# A minibinder interface on a Planctomycetota carboxypeptidase regulatory-like domain-containing protein

A loop glutamate, met by an arginine, a tyrosine and an isoleucine of the starting binder, is the most distinctive residue of this site. It belongs to the target, a carboxypeptidase regulatory-like domain-containing protein from Planctomycetota. Every structure and effect on binding below is a plausible computed estimate, not a measurement.

Target sequence: MNVKAAWMWRPAASLLFAITLSGCGGGDDGPPRAEVTGTVTLDGKLVEGAGLQFISEGPTGITAYGRSDANGQYVMHFGASRTGAGIGKNRVRITSDDFVTVGDEKFESTEVFPPKYNVKSEEFVEVKEGDNVFDFKCESGGFKPKKPKSTGGT

Starting 67-residue minibinder: SNRRIYQIVLRKGDNRIDVYVRKEGNNYIAYIKDGEEVTRKTFTSKEFKEYMRKGKYDRIIAYELPQ

Predicted structure:
């Protein structure tokens, strides 16, 4: 009754999976975009399951999405098959209050990020051609986690 | 694919429980790791919903595992 049972069920190494995502430089249709990765922490601790939005401030207006993994690492995506975020200035929103779907069931997760990181976000980054790395070092600042205001199933 | 396996991370304060679950027909087949203890359970959909909600976890995170 040791680590072996946990070993059998852990996801495979993330490095190999990253190789299969050939988002760099493919002959993609779609708006100008560049690769974006990084980490998310809250009060110095890595955050698993943080949702990220990169909202382009430029005329293309694309919104990219990402979700941090068990190591607090994220990759930005635009749609189901494309990686990256819009080139130029992007507003960043970070949340944890998403719904989690397992099979046919949906469950609520609690918001741990203060409003200044999401609904009241003033965080901007400049996405440039090539590979971009943005690490978000968030602080709770006394914010008490709250249930999301969604009307989804409880 | 027909063999979707989920890893669910359940947090309540500093406690972490991992649930590895597959939907099979009308049932959920789960391996529940709580610390060093691993328990296998089969849930109906209603029982699974109750299991997940009864713990009043403050964080629920799910991954769909590759085949």
């Amino acid at each position: 009754m040791n680590v072996k049972a946990a070993w059998m069920w852990r996801p495979a190494a993330s490095l190999l999976f990253a190789i299969t995502l050939s988002g760099c430089g493919g002959g993609d249709d779609g708006p100008p975009r560049a690769e974006v990765t990084g980490t998310v922490t809250l009060d110095g601790k890595l955050v698993e399951g943080a949702g990220l939005q990169f909202i382009s401030e430029g005329p293309t207006g694309i919104t990219a999405y990402g979700r941090s993994d068990a190591n607090g690492q994220y990759v930005m995506h635009f749609g189901a098959s494309r990686t990256g975020a819009g080139i130029g200035k992007n507003r960043v929103r970070i949340t944890s209050d998403d719904f989690v779907t397992v099979g046919d069931e949906k469950f609520e997760s609690t918001e741990v990020f203060p409003p200044k990181y999401n609904v009241k976000s003033e965080e901007f980054v400049e996405v440039k051609e090539g590979d971009n790395v943005f690490d978000f070092k968030c602080e709770s600042g006394g914010f008490k986690p709250k249930k999301p205001k969604s009307t989804g199933g409880t | 694919s027909n063999r979707r396996i989920y890893q669910i991370v359940l947090r309540k304060g500093d406690n972490r429980i991992d649930v590895y679950v597959r939907k099979e027909g009308n049932n959920y087949i789960a391996y529940i790791k709580d610390g060093e203890e691993v328990t296998r359970k089969t849930f109906t959909s209603k029982e699974f919903k109750e299991y997940m909600r009864k713990g009043k976890y403050d964080r629920i995170i799910a991954y769909e595992l590759p085949q």

That glutamate, target Glu48, forms a salt bridge with binder Arg16, hydrogen-bonds to binder Tyr63 and rests against binder Ile61. Nearby, a target hairpin presents Val102 and Phe107 to the binder's sheet and helix, with acidic Asp104 and Glu105 near its tip. All mutations are in the binder, and each step starts from the incumbent, the best design so far.

## Strand 5, the helix and their neighbors

In step 1, p.Lys49Arg+p.Asp58Glu is computed to be strongly favorable, and the variant becomes the incumbent. On the binder's helix, Lys49 only grazes target Glu105 and Phe107, whereas Arg49 lies against Glu105 and forms a salt bridge. Binder Phe48 now touches Glu105 too. Glu58 in strand 5 keeps the backbone hydrogen bonding to target Thr110. The new bridge is the likelier cause, though neither mutation is tested alone.

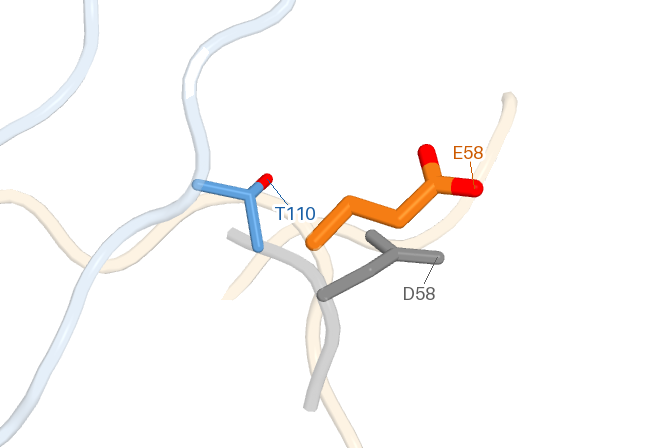
Binder p.Asp58Glu is shown at target Thr110, with the old side chain gray, the new one orange and the target blue. Only one of the repeated predictions is pictured each time, with dashes for its possible hydrogen bonds; a bond that most other predictions lack is treated as absent in the text.

Step 2, p.Arg16Glu+p.Tyr63Val, underperforms severely in silico. The binder can no longer be placed reliably. Both original residues engage target Glu48, so the probable problem is an acid facing an acid, together with a valine that has no hydroxyl to offer.

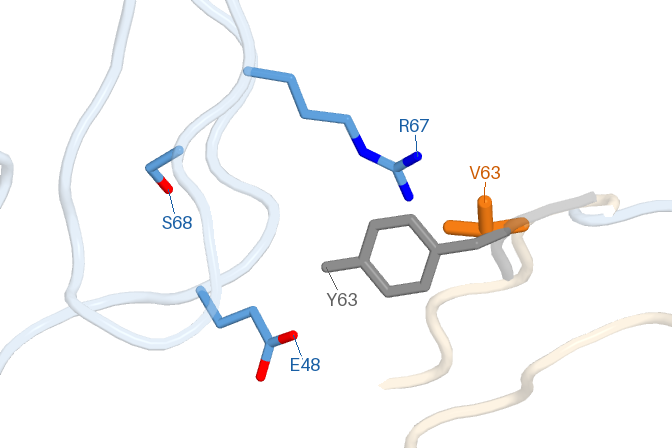
Binder p.Tyr63Val is overlaid on the earlier pose near target Glu48, Arg67 and Ser68.

Step 3, p.Phe43Met+p.Arg53Lys, is predicted to be harmless but is not adopted. Position 43 in strand 4 has no stable target contact before or after. On the helix, Lys53 gives up the arginine's hydrogen bond to the target Lys106 backbone and its packing against Phe107, which suggests that these contacts are dispensable.

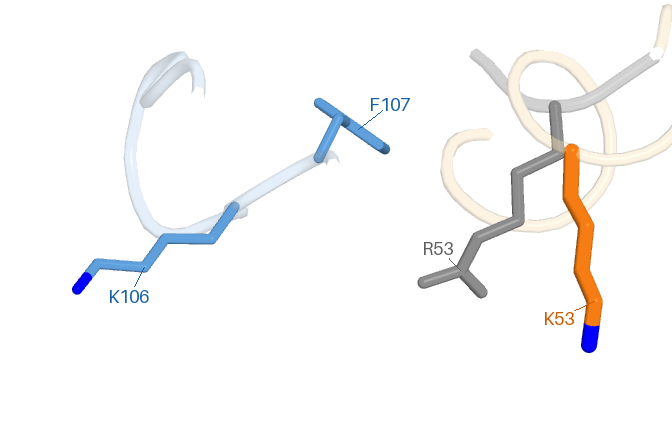
Binder p.Arg53Lys appears beside target Lys106 and Phe107.

In step 4, p.Tyr6Phe+p.Ile61Gln is computed to be highly unfavorable, leaving no dependable binding mode. Phenylalanine lacks the hydroxyl with which binder Tyr6 can bond to the target Gly103 backbone. Glutamine puts a polar amide where binder Ile61 fits against target Glu48 and Gly49. Either change could be responsible.

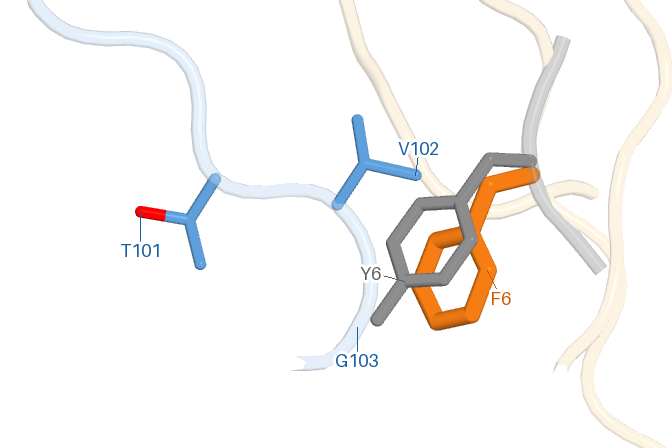
Binder p.Tyr6Phe is overlaid on the earlier pose near target Thr101, Val102 and Gly103.

Step 5, p.Glu58Asp+p.Tyr63Glu, is predicted to be very harmful. No convincing complex forms. Since the starting design docks with Asp58, suspicion falls on binder Glu63, which replaces a hydrogen bond to target Glu48 with a potentially repulsive charge.

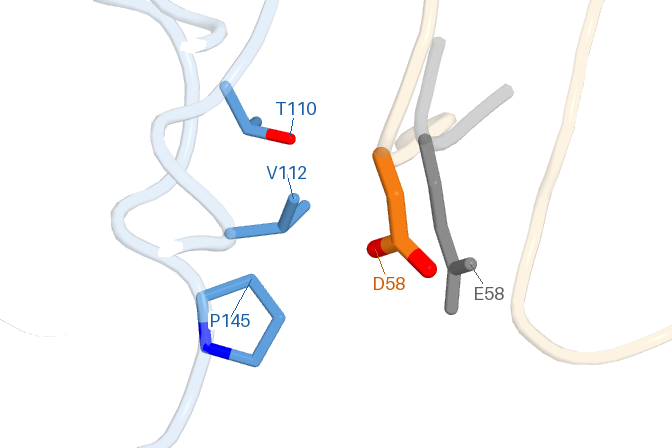
Binder p.Glu58Asp is drawn with target Thr110, Val112 and Pro145.

The step 6 variant, p.Arg16Lys+p.Arg59Tyr, underperforms by a wide margin in silico, and its placement is uncertain. In the incumbent, Arg59 hydrogen-bonds to target Ser109 and the backbone of Glu48 and Gly49, a network tyrosine probably cannot reproduce. Binder Lys16 keeps the positive charge but lacks arginine's forked head for pairing with target Glu48.

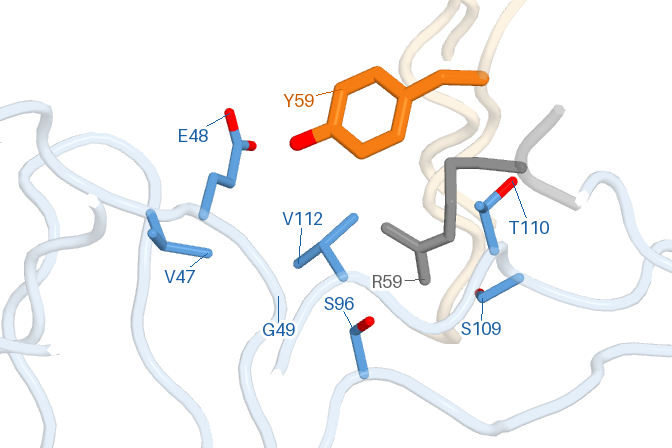
Binder p.Arg59Tyr is shown among target residues including Glu48, Gly49 and Ser109.

## Strands 1 and 2 and the target hairpin

In step 7, p.Lys23Val+p.Arg53Pro is predicted to be severely harmful, with no trustworthy docking. Valine cannot replace the salt bridge from binder Lys23 to target Asp104. The contacts of binder Arg53 appear expendable in step 3, but proline may also distort the helix.

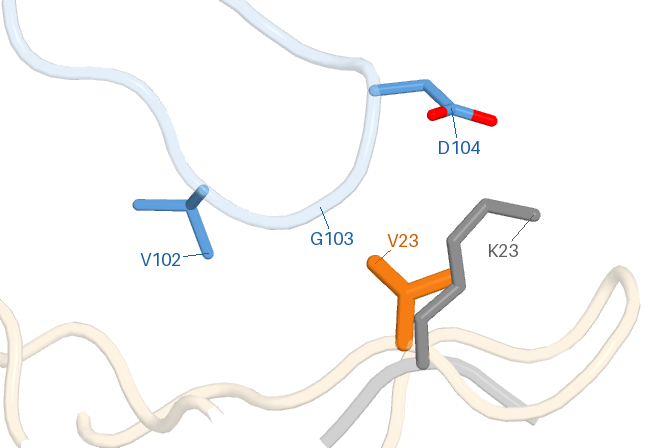
Binder p.Lys23Val is overlaid on the earlier pose near target Val102, Gly103 and Asp104.

Step 8, p.Ile8Trp+p.Lys23Asn, is computed to be strongly unfavorable. The binder finds no well-defined position. Tryptophan may be too bulky where binder Ile8 meets target Val102, and neutral asparagine removes the charge that pairs with target Asp104.

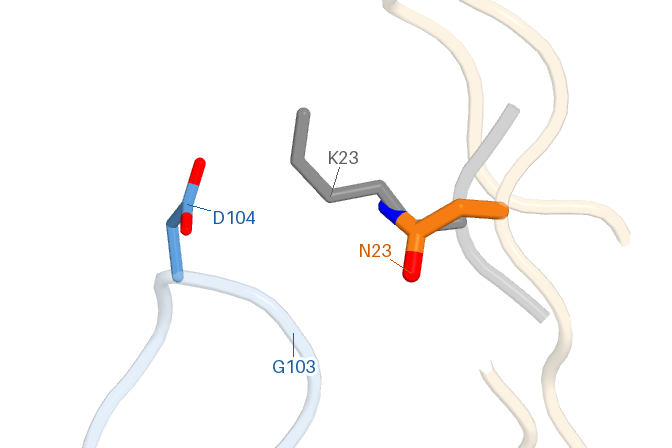
Binder p.Lys23Asn is overlaid on the earlier pose beside target Gly103 and Asp104.

In step 9, p.Ile8Val+p.Arg11Leu far outperforms the incumbent in silico, and both mutations are carried forward. In strand 1, the smaller Val8 still touches target Val102, while position 11 makes no lasting target contact in either form. Binder Phe48 loses its packing with target Glu105, and binder Arg59 its hydrogen bond to target Ser109. The contacts do not explain the gain.

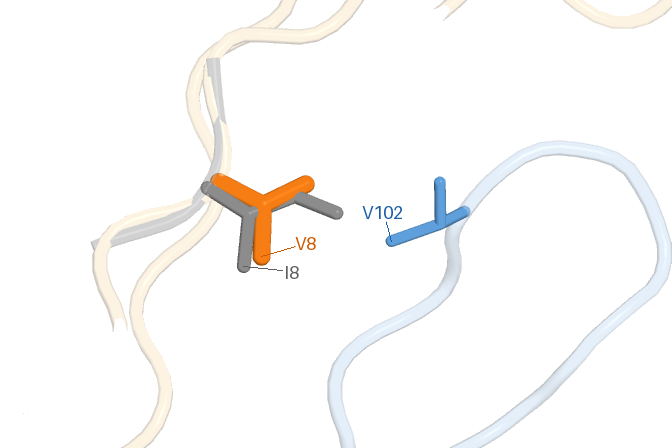
Binder p.Ile8Val appears next to target Val102.

Step 10, p.Tyr6Trp+p.Asn15Arg, is computed to be about neutral, so the incumbent stays. Binder Trp6 covers target Val102 and Gly103 without tyrosine's hydrogen bond, suggesting that ring packing matters more than that bond. Position 15 has no steady target partner. Elsewhere, a backbone hydrogen bond appears between binder Tyr57 and target Lys147, while binder Asp14 loses a salt bridge to target Lys45 and binder Glu58 loses its backbone pairing with target Thr110.

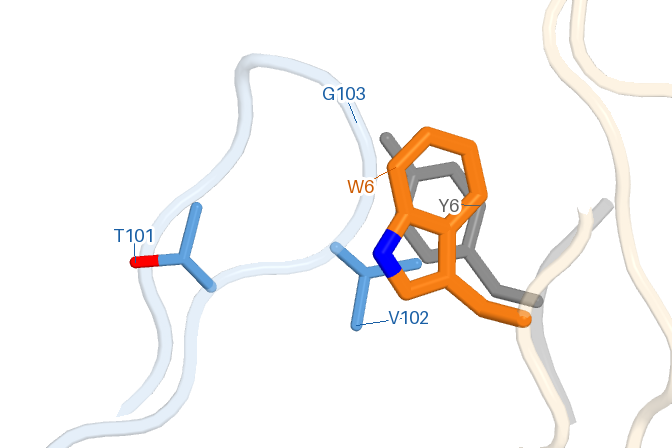
Binder p.Tyr6Trp is drawn with target Thr101, Val102 and Gly103.

In step 11, p.Tyr6Arg+p.Val9Ile is predicted to be very harmful. Binder Arg6 hydrogen-bonds to the target Thr101 backbone but abandons Val102 and Gly103. Binder position 9 merely brushes target Glu48 before and after, so the lost aromatic packing is the more plausible cause.

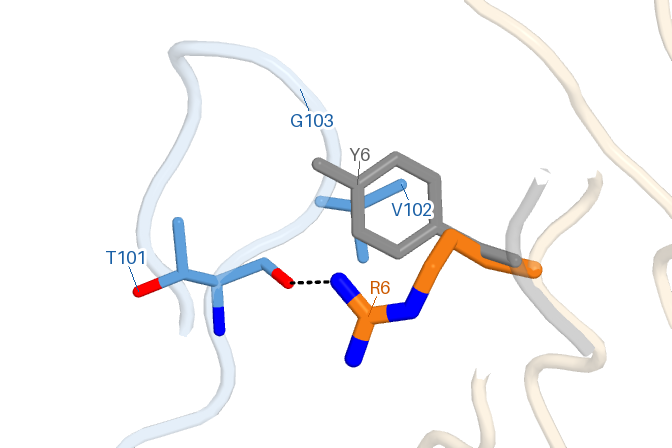
Binder p.Tyr6Arg is shown near target Thr101, Val102 and Gly103.

Step 12, p.Tyr6Trp+p.Thr44Asp, roughly matches the incumbent in silico and is not kept. Tryptophan again lies against target Val102 and Gly103, supporting a tolerance for a larger ring, and position 44 makes no stable target contact. Binder Tyr63 gains packing with target Arg67, while binder Glu58 again loses its backbone pairing with target Thr110.

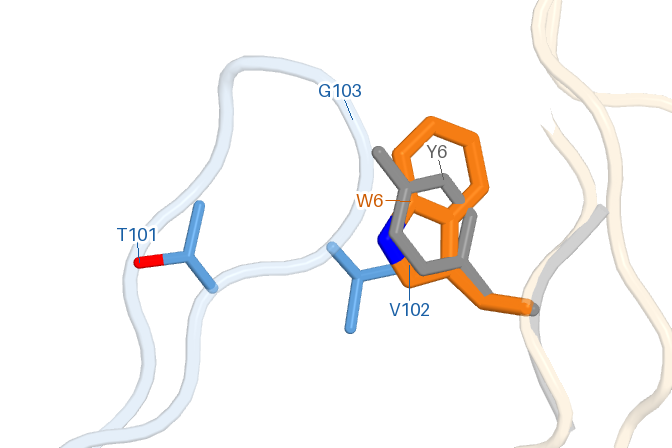
Binder p.Tyr6Trp appears by target Thr101, Val102 and Gly103, with the old binder overlaid on the new pose.

## The charged patches around target Glu48, Asp104 and Glu105

In step 14, the numbering follows one more trial at these patches, step 13, whose mutations p.Val8Trp+p.Arg16Ile are computed to be highly unfavorable. That step 13 variant yields no reliable complex. Tryptophan may crowd target Val102, as proposed in step 8, and isoleucine cannot form a salt bridge with target Glu48. The effects cannot be separated.

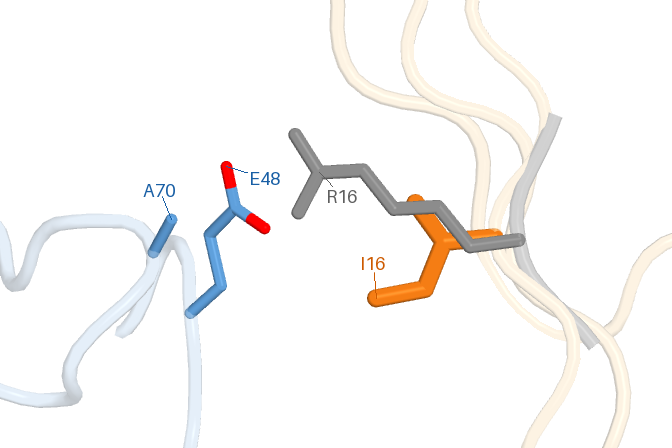
Binder p.Arg16Ile is overlaid on the earlier pose near target Glu48 and Ala70.

Step 14 itself, p.Asp14Gln+p.Arg49Glu, underperforms in silico. Gln14, in a binder loop, drops the salt bridge to target Lys45. Binder Glu49 sets a negative charge beside target Glu105, where arginine supplies an opposite one. These electrostatic costs presumably outweigh new packing between binder Ala62 and target Val100.

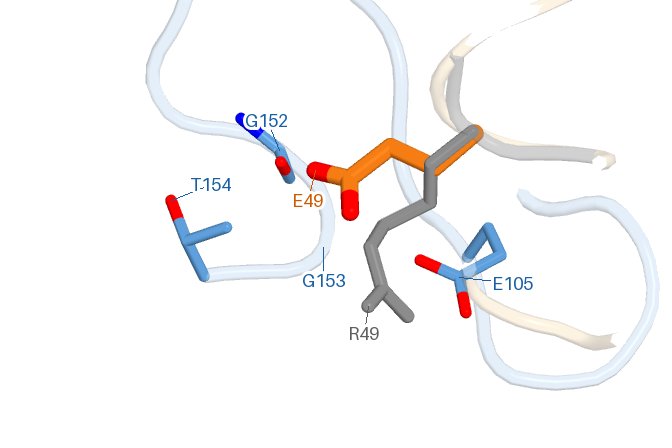
Binder p.Arg49Glu appears by target Glu105 and Gly152 to Thr154, with the old binder overlaid on the new pose.

In step 15, p.Lys23Tyr+p.Arg59Lys is predicted to be markedly harmful, and the binder shifts on the target. Binder Tyr23 reduces the salt bridge with target Asp104 to a hydrogen bond. Binder Lys59 loses arginine's hold on the target Glu48 backbone and Val112. It finds new target partners, including a salt bridge with Asp98, but approaches the like charge of Arg67. The new contacts apparently do not make up for the original arrangement.

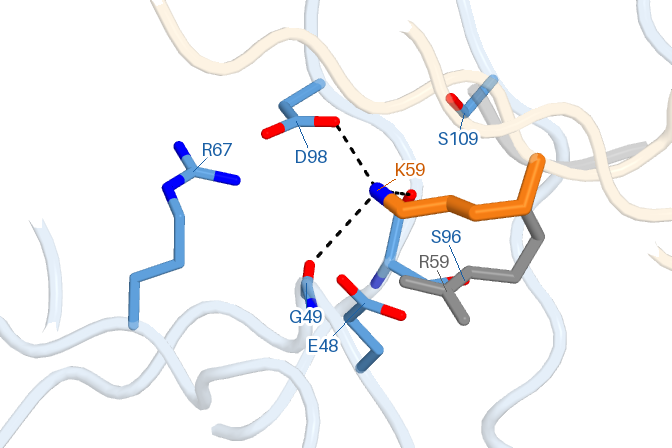
Binder p.Arg59Lys appears by target Glu48, Arg67 and Asp98, with the old binder overlaid on the new pose.

Step 16, p.Arg16Gln+p.Arg53Phe, greatly underperforms in silico. Binder Phe53 settles against target Phe107 and Ser150, where the incumbent's arginine only skims Lys106, and binder Ala62 and Tyr63 also gain packing. Binder Gln16, however, hardly reaches target Glu48. The added packing seems a poor exchange for that salt bridge.

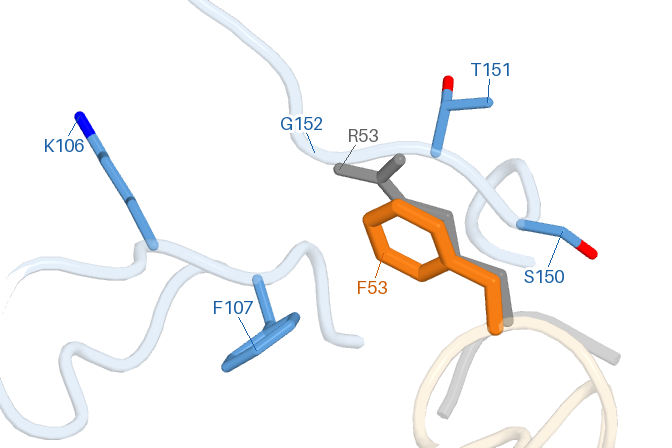
Binder p.Arg53Phe is shown among target residues including Lys106, Phe107 and Ser150.

In step 17, p.Val21Met+p.Ile61Tyr is computed to be strongly unfavorable, without a credible docked arrangement. Both side chains grow. Tyrosine may not fit where binder Ile61 meets target Glu48 and Gly49, and methionine may crowd target Val102, which binder Val21 touches only lightly.

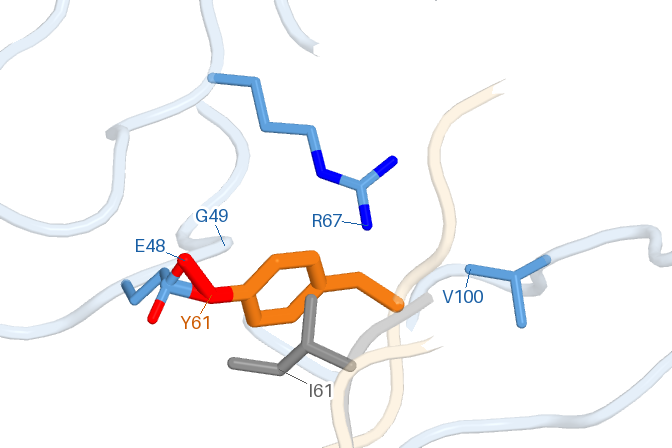
Binder p.Ile61Tyr is drawn with target Glu48, Gly49, Arg67 and Val100.

Step 18, p.Lys23Ser+p.Arg59Ala, is predicted to be severely harmful. The binding mode is unresolved. Serine removes the charge facing target Asp104, and alanine is probably too short to reproduce arginine's contacts with target Glu48, Ser96 and Val112.

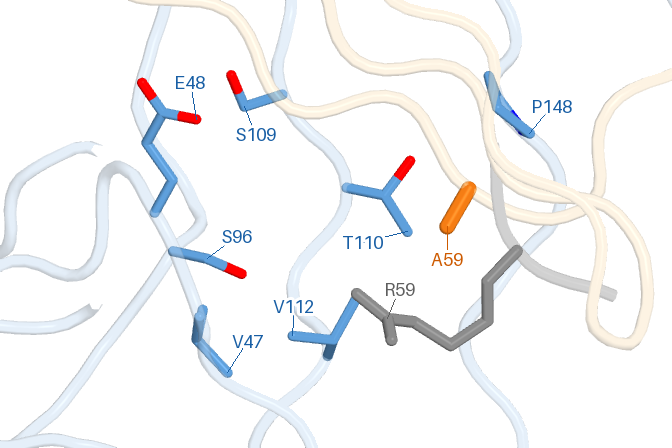
Binder p.Arg59Ala is shown among target residues including Glu48, Ser96 and Val112.

## The whole interface

The best design carries p.Ile8Val+p.Arg11Leu+p.Lys49Arg+p.Asp58Glu, from steps 1 and 9. It far outperforms the starting design in silico, and its interface is predicted with confidence.

Final sequence: SNRRIYQVVLLKGDNRIDVYVRKEGNNYIAYIKDGEEVTRKTFTSKEFREYMRKGKYERIIAYELPQ

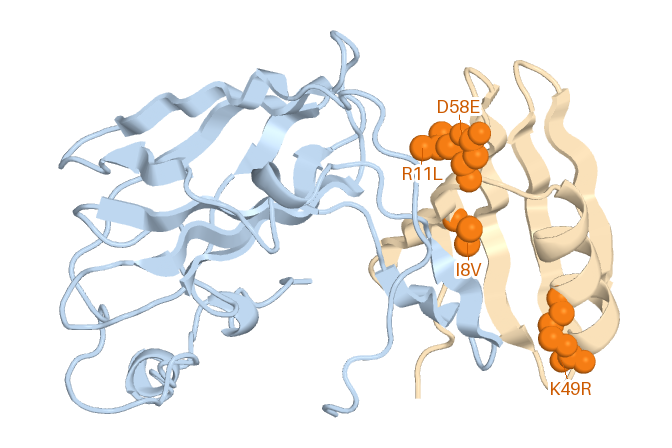
The final complex shows the target in pale blue, the binder in pale orange and the side chains that differ from the start as orange spheres.

Because the mutations come in pairs, preferences at single positions are inferences. The predictions favor positive binder side chains opposite the target's acids: Arg16 at Glu48, Lys23 at Asp104 and Arg49 at Glu105. Around target Glu48, they also favor hydrogen-bond donors at binder Arg59 and Tyr63, with a compact hydrophobic Ile61 between them. Binder Glu58 and Ile60 add backbone hydrogen bonds to target Thr110 and Ser109.

At target Val102, the predictions favor tyrosine or tryptophan at binder position 6 and a small branched residue at position 8. Binder Phe48 and Met52, which are never varied, cover target Phe107. The changes to avoid are acids facing target Glu48 or Glu105, loss of the positive charge at binder positions 16 and 23, replacement of Arg59, loss of the ring at position 6, and bulky aromatics at positions 8 and 61.